# Substitutions in a minibinder against a helix-turn-helix protein

The target was a helix-turn-helix protein.

Target sequence: MLKTEQQVNVFSDEGDDTLGGRLSSARDAAGISTGSLANQLGVQEETVVAWESDRSEPRPSLLLDLAGIFGVSPIWLMTGAGEGPAEMTDERALEAVKIELSRLQSAYKDMGRLIEATNRQLEKLDYQLKLRNVGKGVAH

Starting binder: RRRRRRRRRRSGGSSMSFTEIFLAALKMAKSTNASADEIVDMFRDQIDDDDDREELREALRRFLQ

Computed backbone of the complex, before any changes:
Amino acid sequence: MLKTEQQVNVFSDEGDDTLGGRLSSARDAAGISTGSLANQLGVQEETVVAWESDRSEPRPSLLLDLAGIFGVSPIWLMTGAGEGPAEMTDERALEAVKIELSRLQSAYKDMGRLIEATNRQLEKLDYQLKLRNVGKGVAH
Amino acid sequence: RRRRRRRRRRSGGSSMSFTEIFLAALKMAKSTNASADEIVDMFRDQIDDDDDREELREALRRFLQ
Repeated sequence: MLKTEQQVNVFSDEGDDTLGGRLSSARDAAGISTGSLANQLGVQEETVVAWESDRSEPRPSLLLDLAGIFGVSPIWLMTGAGEGPAEMTDERALEAVKIELSRLQSAYKDMGRLIEATNRQLEKLDYQLKLRNVGKGVAH
Repeated sequence: RRRRRRRRRRSGGSSMSFTEIFLAALKMAKSTNASADEIVDMFRDQIDDDDDREELREALRRFLQ
């Protein structure tokens, strides 16, 4: 992406010195759109845009998710110190995919638990309705 | 009612934001063998909201895994 050619002292003044700026830089280095990142995190794209504009900050669990997706330290995201984004290597790309797979597996387990809980509620209600119908047939 | 400042573009103040507390907690987790519960307890006076404390605890558990 071309930068505005101008008074470079604004950009040379550590232009990525905010959490939002570092997030935008790391996302750009990873080649991920704001929409794709939002989908990976389970948030709205508007939320990602707000983070990158410094209008809000990701909660701690999302900061950890972001750090893992980008292959960076969460401390770097928050401060600029430590290990930041590097060139996307095959190893970093593989690590990013592993993290995404882990998130999908966790979501799948949560869905399974919800389905089981919902099925138990359904069977309980169905049985209660059958008892009501039996009682209704016995009662006068 | 100002337990948590809503949107501080520039913190400037004397109190730590939740992000700053999380940062300090992560640094402690890297430098010590403290558990997530122990670290959350160390910051108890700086986090008034129970939901924030639980979120910090969960994030620290993930980080230490």

All structures and binding outcomes described here were computed, not measured.

## 1. Threonine 19 to histidine, leucine 23 to isoleucine

Changing threonine 19 to histidine and leucine 23 to isoleucine was predicted to reduce affinity relative to the starting binder. In the binder's second helix, Thr19 had hydrogen-bonded to target Glu57, while Leu23 lay against target Ile75, Met78 and Thr79. His19 touched only target Met78, and Ile23 lost target Ile75. Either loss may have mattered, as may the reduced packing of binder Phe22 and Leu26. The starting binder remained the parent sequence.

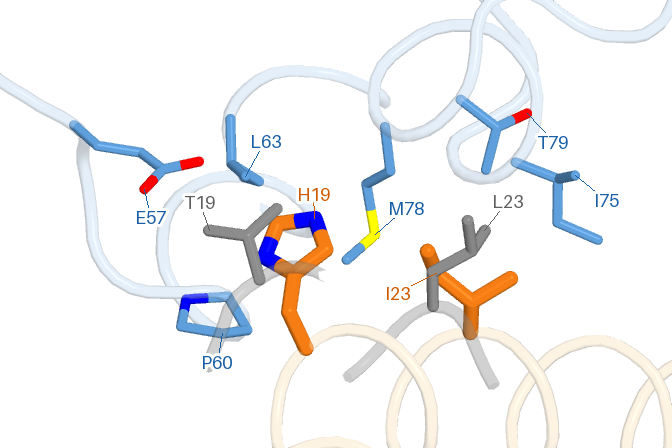
Threonine 19 to histidine and leucine 23 to isoleucine, with old side chains gray, new ones orange and target residues, including Glu57, Ile75 and Met78, blue. Dashes in these pictures mark polar contacts in a single prediction; the discussion ignores those that don't recur across predictions.

## 2. Aspartate 52 to glutamate, arginine 62 to methionine

With aspartate 52 changed to glutamate and arginine 62 to methionine, predicted binding deteriorated sharply. Both original residues, in the binder's fourth helix, had formed salt bridges: Asp52 with target Arg59, and Arg62 with target Asp65. The variant could not be placed reliably and was dropped. Glutamate keeps its charge whereas methionine has none, making position 62 the likelier, though unproven, cause.

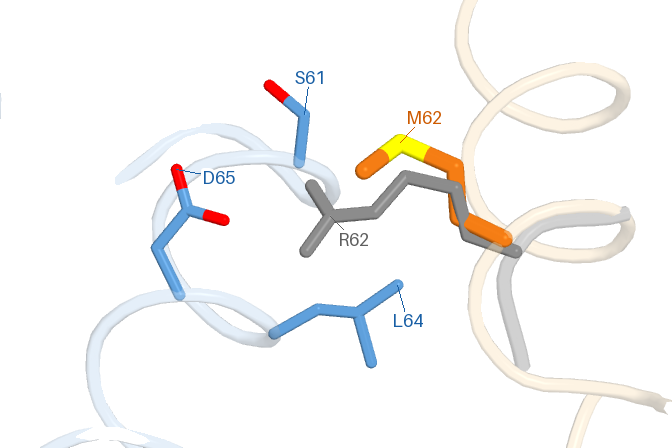
Arginine 62 to methionine, overlaid on the parent's pose beside target Ser61, Leu64 and Asp65.

## 3. Lysine 30 to arginine, aspartate 52 to serine

Converting lysine 30 to arginine and aspartate 52 to serine greatly decreased computed affinity, so the parent sequence stood. Binder Lys30 had rested against target Ile75, which arginine might also manage, but serine could not replace the salt bridge to target Arg59. No dependable complex emerged to separate the two effects.

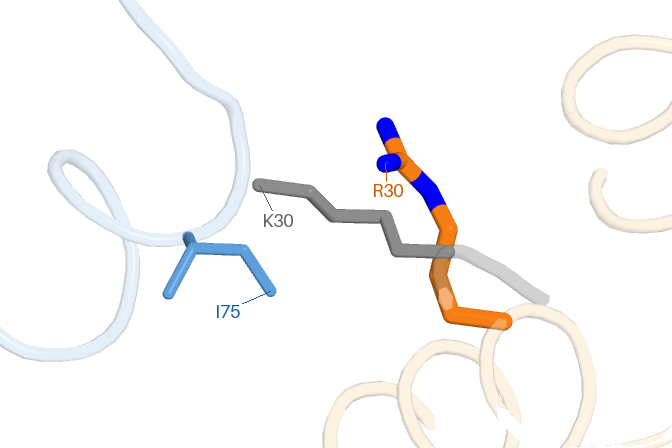
Lysine 30 to arginine beside target Ile75.

## 4. Arginine 9 to tyrosine, arginine 62 to asparagine

On changing arginine 9 to tyrosine and arginine 62 to asparagine, the modelled complex weakened severely, and its geometry became uncertain. Binder Arg9 had made no lasting contact, whereas Arg62 engaged the target's Ser61 backbone, Leu64 and Asp65. Asparagine probably lacked the necessary reach and charge. Neither substitution was kept.

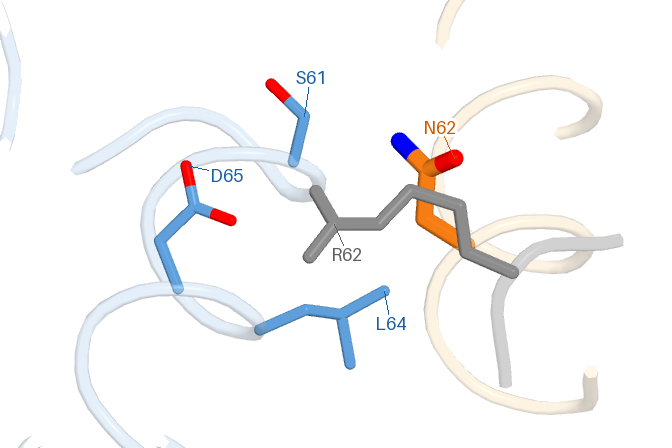
Arginine 62 to asparagine, superimposed on the parent's pose near target Ser61, Leu64 and Asp65.

## 5. Phenylalanine 22 to arginine

Changing phenylalanine 22 to arginine was predicted to reduce affinity drastically. The binder's aromatic ring had nestled against target Pro60, Leu63, Leu64 and Met78. Burying a charge in that nonpolar patch would be costly, which may explain why no convincing arrangement was found. Phenylalanine was retained.

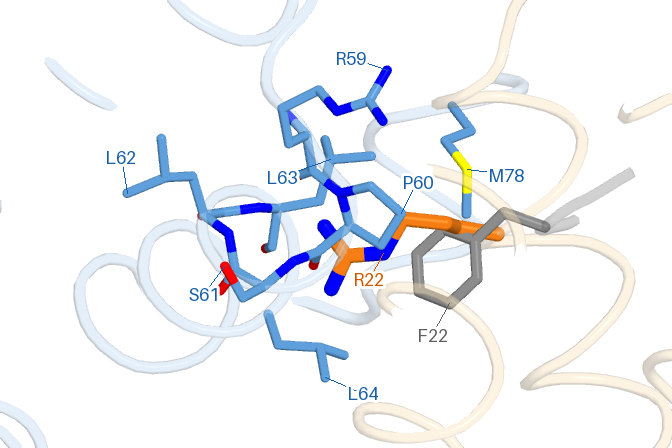
Phenylalanine 22 to arginine, overlaid on the parent's pose among target Pro60, Leu63, Leu64 and Met78.

## 6. Arginine 7 to asparagine, arginine 62 to leucine

For arginine 7 to asparagine with arginine 62 to leucine, computed binding fell far below that of the parent sequence. Binder Arg7 had no stable partner on the target, which pointed to position 62. Leucine might still touch target Leu64, but offers neither a side-chain hydrogen bond nor a salt bridge. The variant lacked a clear placement and was discarded.

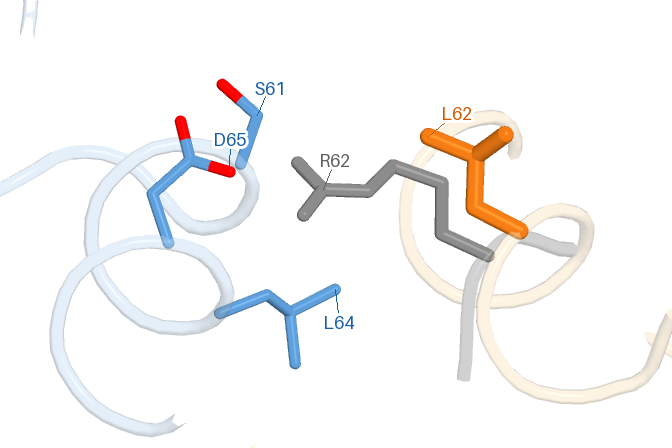
Arginine 62 to leucine, laid onto the parent's pose beside target Ser61, Leu64 and Asp65.

## 7. Glutamate 55 to tyrosine

Converting glutamate 55 to tyrosine greatly decreased predicted affinity. Glu55, in the binder's fourth helix, had paired with target Arg59 and leaned on target Pro60. Lost charge or added bulk could have been responsible, but the structure was too uncertain to say which. The parent sequence was kept.

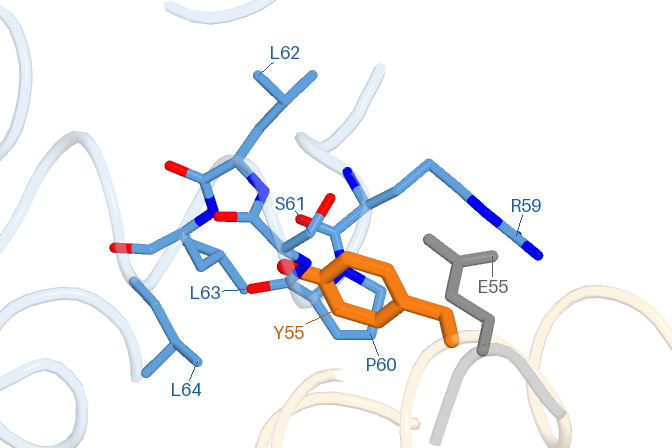
Glutamate 55 to tyrosine, overlaid on the parent's pose near target Arg59, Pro60 and Ser61.

## 8. Phenylalanine 22 to lysine

Owing to the substitution of phenylalanine 22 to lysine, the modelled complex weakened severely and had no well-defined arrangement. Like arginine in step 5, lysine removed the ring and offered a charge to the hydrophobic surface around target Leu64 and Met78, suggesting the same mismatch. It was not carried forward.

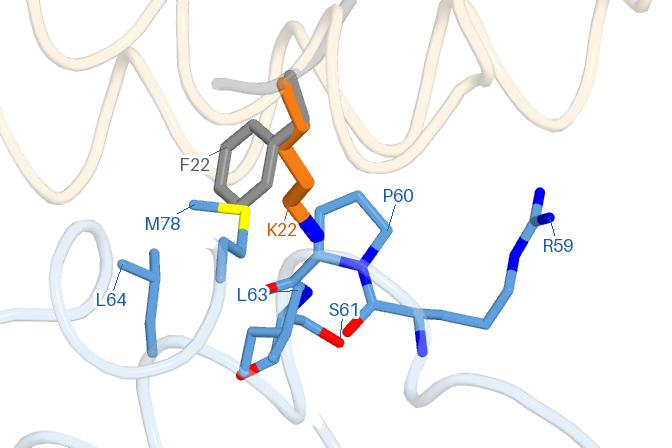
Phenylalanine 22 to lysine, superimposed on the parent's pose among target Pro60, Leu63, Leu64 and Met78.

## 9. Leucine 26 to arginine, alanine 59 to leucine

Changing leucine 26 to arginine and alanine 59 to leucine was predicted to reduce affinity steeply. Binder Leu26 had covered target Pro74 and Ile75, and binder Ala59 had sat against target Pro60. A misplaced charge or crowding could each explain the result, although no trustworthy structure showed either. Both substitutions were set aside.

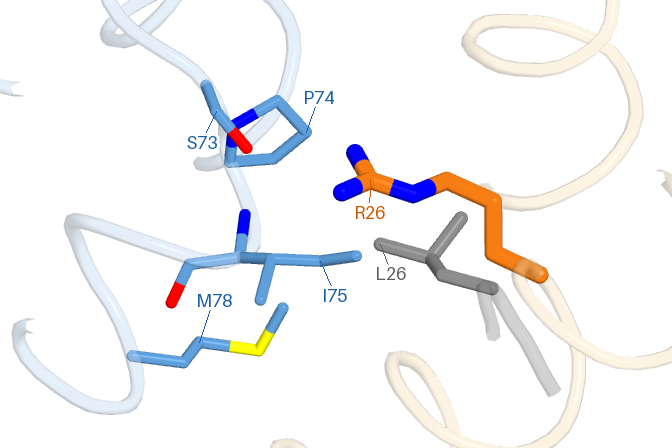
Leucine 26 to arginine, laid onto the parent's pose near target Pro74, Ile75 and Met78.

## 10. Glutamate 55 to aspartate

With glutamate 55 changed to aspartate, predicted binding improved. The shorter acid kept the salt bridge to target Arg59 and gained hydrogen bonds to the backbone and side chain of target Ser61. The binder shifted, giving up some packing while its Ser17 formed a hydrogen bond with target Glu57. The added polar contacts plausibly outweighed the losses, and this variant became the parent sequence.

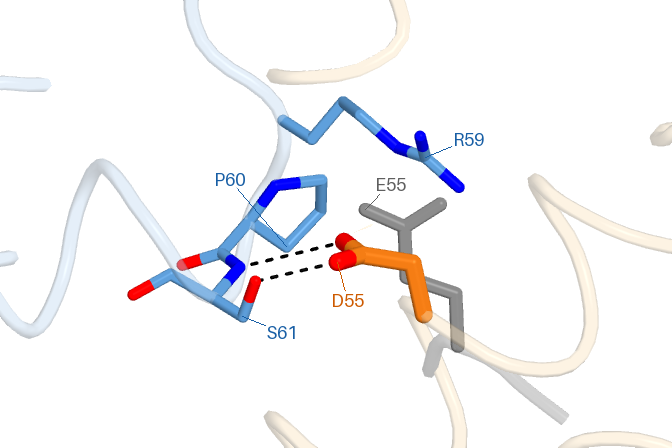
Glutamate 55 to aspartate beside target Arg59, Pro60 and Ser61.

## 11. Phenylalanine 22 to isoleucine, aspartate 51 to glutamine

Converting phenylalanine 22 to isoleucine and aspartate 51 to glutamine sharply decreased computed affinity and left the binder's placement in doubt. Binder Asp51 had only grazed target Arg59, so the likelier cause was that isoleucine, though hydrophobic, could not cover target Pro60, Leu64 and Met78 as the ring had. Neither substitution was adopted.

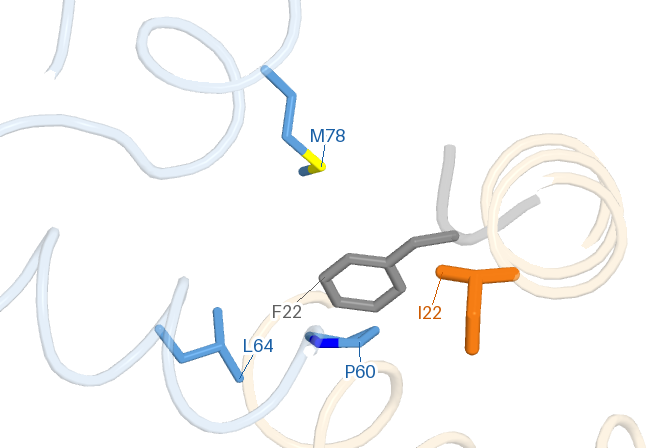
Phenylalanine 22 to isoleucine, overlaid on the parent's pose against target Pro60, Leu64 and Met78.

## 12. Phenylalanine 22 to leucine, arginine 62 to leucine

On changing both phenylalanine 22 and arginine 62 to leucine, the modelled complex weakened greatly, leaving no reliable structure. Both original side chains had touched target Leu64. Each position had also featured in earlier unfavorable steps, so neither could be singled out. The parent sequence stood.

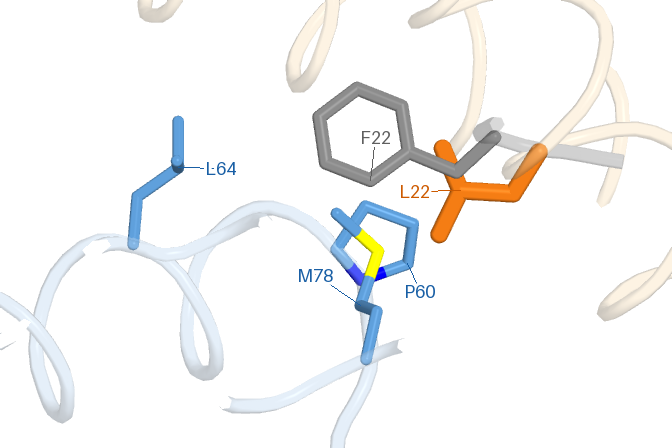
Phenylalanine 22 to leucine, laid onto the parent's pose against target Pro60, Leu64 and Met78.

## 13. Leucine 23 to glutamate, aspartate 52 to asparagine

Changing leucine 23 to glutamate and aspartate 52 to asparagine was predicted to reduce affinity drastically. The former introduced a charge where leucine had met target Met78 and Thr79, and the latter neutralized a partner of target Arg59. Either might have sufficed. The variant found no convincing fit and was dropped.

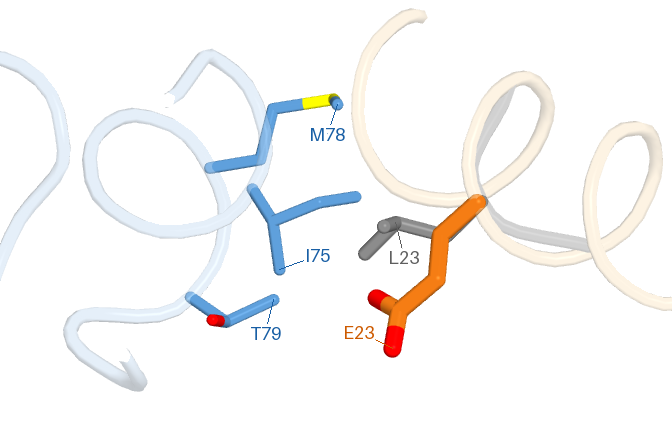
Leucine 23 to glutamate, superimposed on the parent's pose near target Ile75, Met78 and Thr79.

## 14. Arginine 6 to alanine, phenylalanine 18 to leucine

For arginine 6 to alanine with phenylalanine 18 to leucine, computed binding improved, and both entered the parent sequence. Binder position 6 had no persistent contact before or after, and Leu18 rested on target Pro60 as Phe18 had. Binder Ser17 lost its bond to target Glu57, and binder Phe63 left target Pro74. The contacts did not explain the gain.

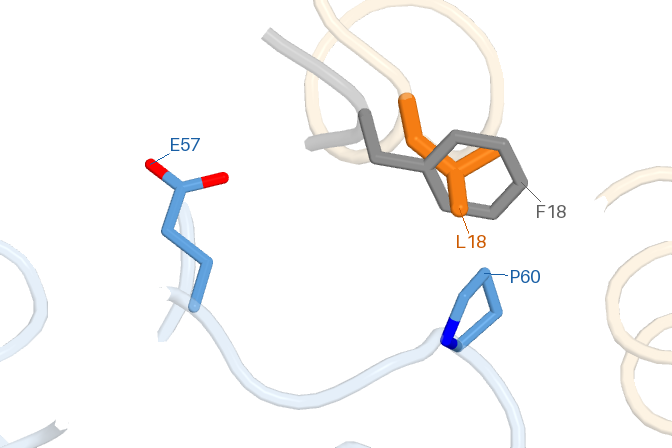
Phenylalanine 18 to leucine near target Glu57 and Pro60.

## 15. Leucine 23 to tyrosine, phenylalanine 63 to methionine

Converting leucine 23 to tyrosine and phenylalanine 63 to methionine increased predicted affinity. The binder's larger Tyr23 kept target Met78 and Thr79, regained target Ile75 and reached Val10 and Phe11 in a target loop. Binder Phe63 had merely brushed target Leu64, whereas flexible Met63 settled against it and target Pro74. Broader nonpolar contact probably helped, though neither substitution was tested alone. Both were carried forward.

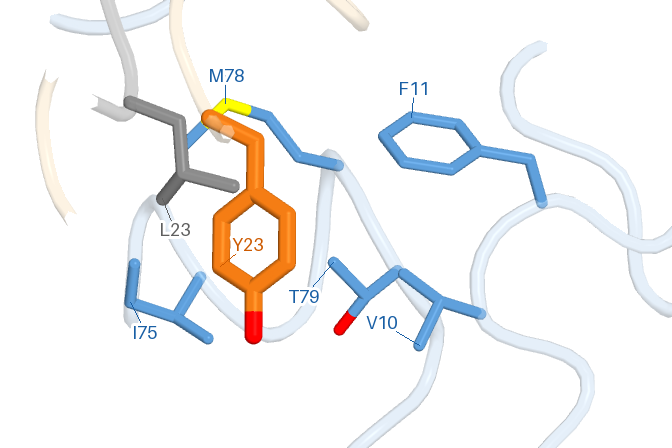
Leucine 23 to tyrosine among target Val10, Phe11, Ile75, Met78 and Thr79.

## 16. Arginine 5 to proline, arginine 7 to threonine

With arginine 5 changed to proline and arginine 7 to threonine, the modelled complex stayed about as strong as before. Both positions lay in the binder's first helix, and neither held steadily to the target in either version, which probably explained the tolerance. The parent sequence was retained.

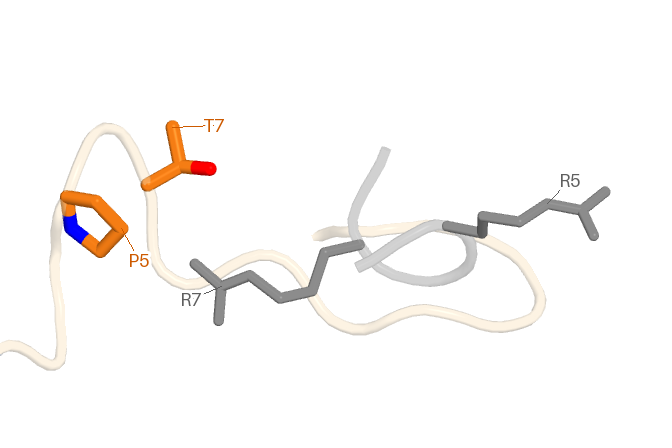
Arginine 5 to proline and arginine 7 to threonine, with the old binder overlaid on the new pose and no target residue close enough to draw.

## What the target favors

The best design came from step 15 and was predicted to bind far better than the starting binder, with a confidently modelled interface. It carried Ala6, Leu18, Tyr23, Asp55 and Met63.

Final binder: RRRRRARRRRSGGSSMSLTEIFYAALKMAKSTNASADEIVDMFRDQIDDDDDREDLREALRRMLQ

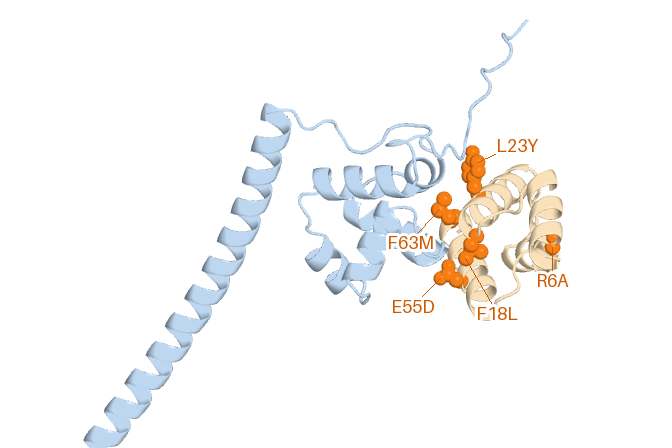
The whole final complex, with the target pale blue, the binder pale orange and side chains that differ from the start as orange spheres.

The predictions favored a hydrophobic center built on binder Phe22, against target Pro60, Leu64 and Met78. Around it, they favored a large aromatic at binder position 23 together with a flexible nonpolar side chain at 63, while binder Leu18 and the small Ala59 rested on target Pro60.

At the polar edge, they favored aspartate at binder position 52 for target Arg59, aspartate at 55 for target Ser61, and arginine at 62 for target Ser61 and Asp65. Binder Thr19 supplied a hydrogen bond to target Glu57. Only positions 22 and 55 were varied alone, so the other preferences were less certain.

The predictions argued against placing charges on the nonpolar patch, trading the ring at binder position 22 for an aliphatic side chain, or neutralizing positions 52, 55 or 62.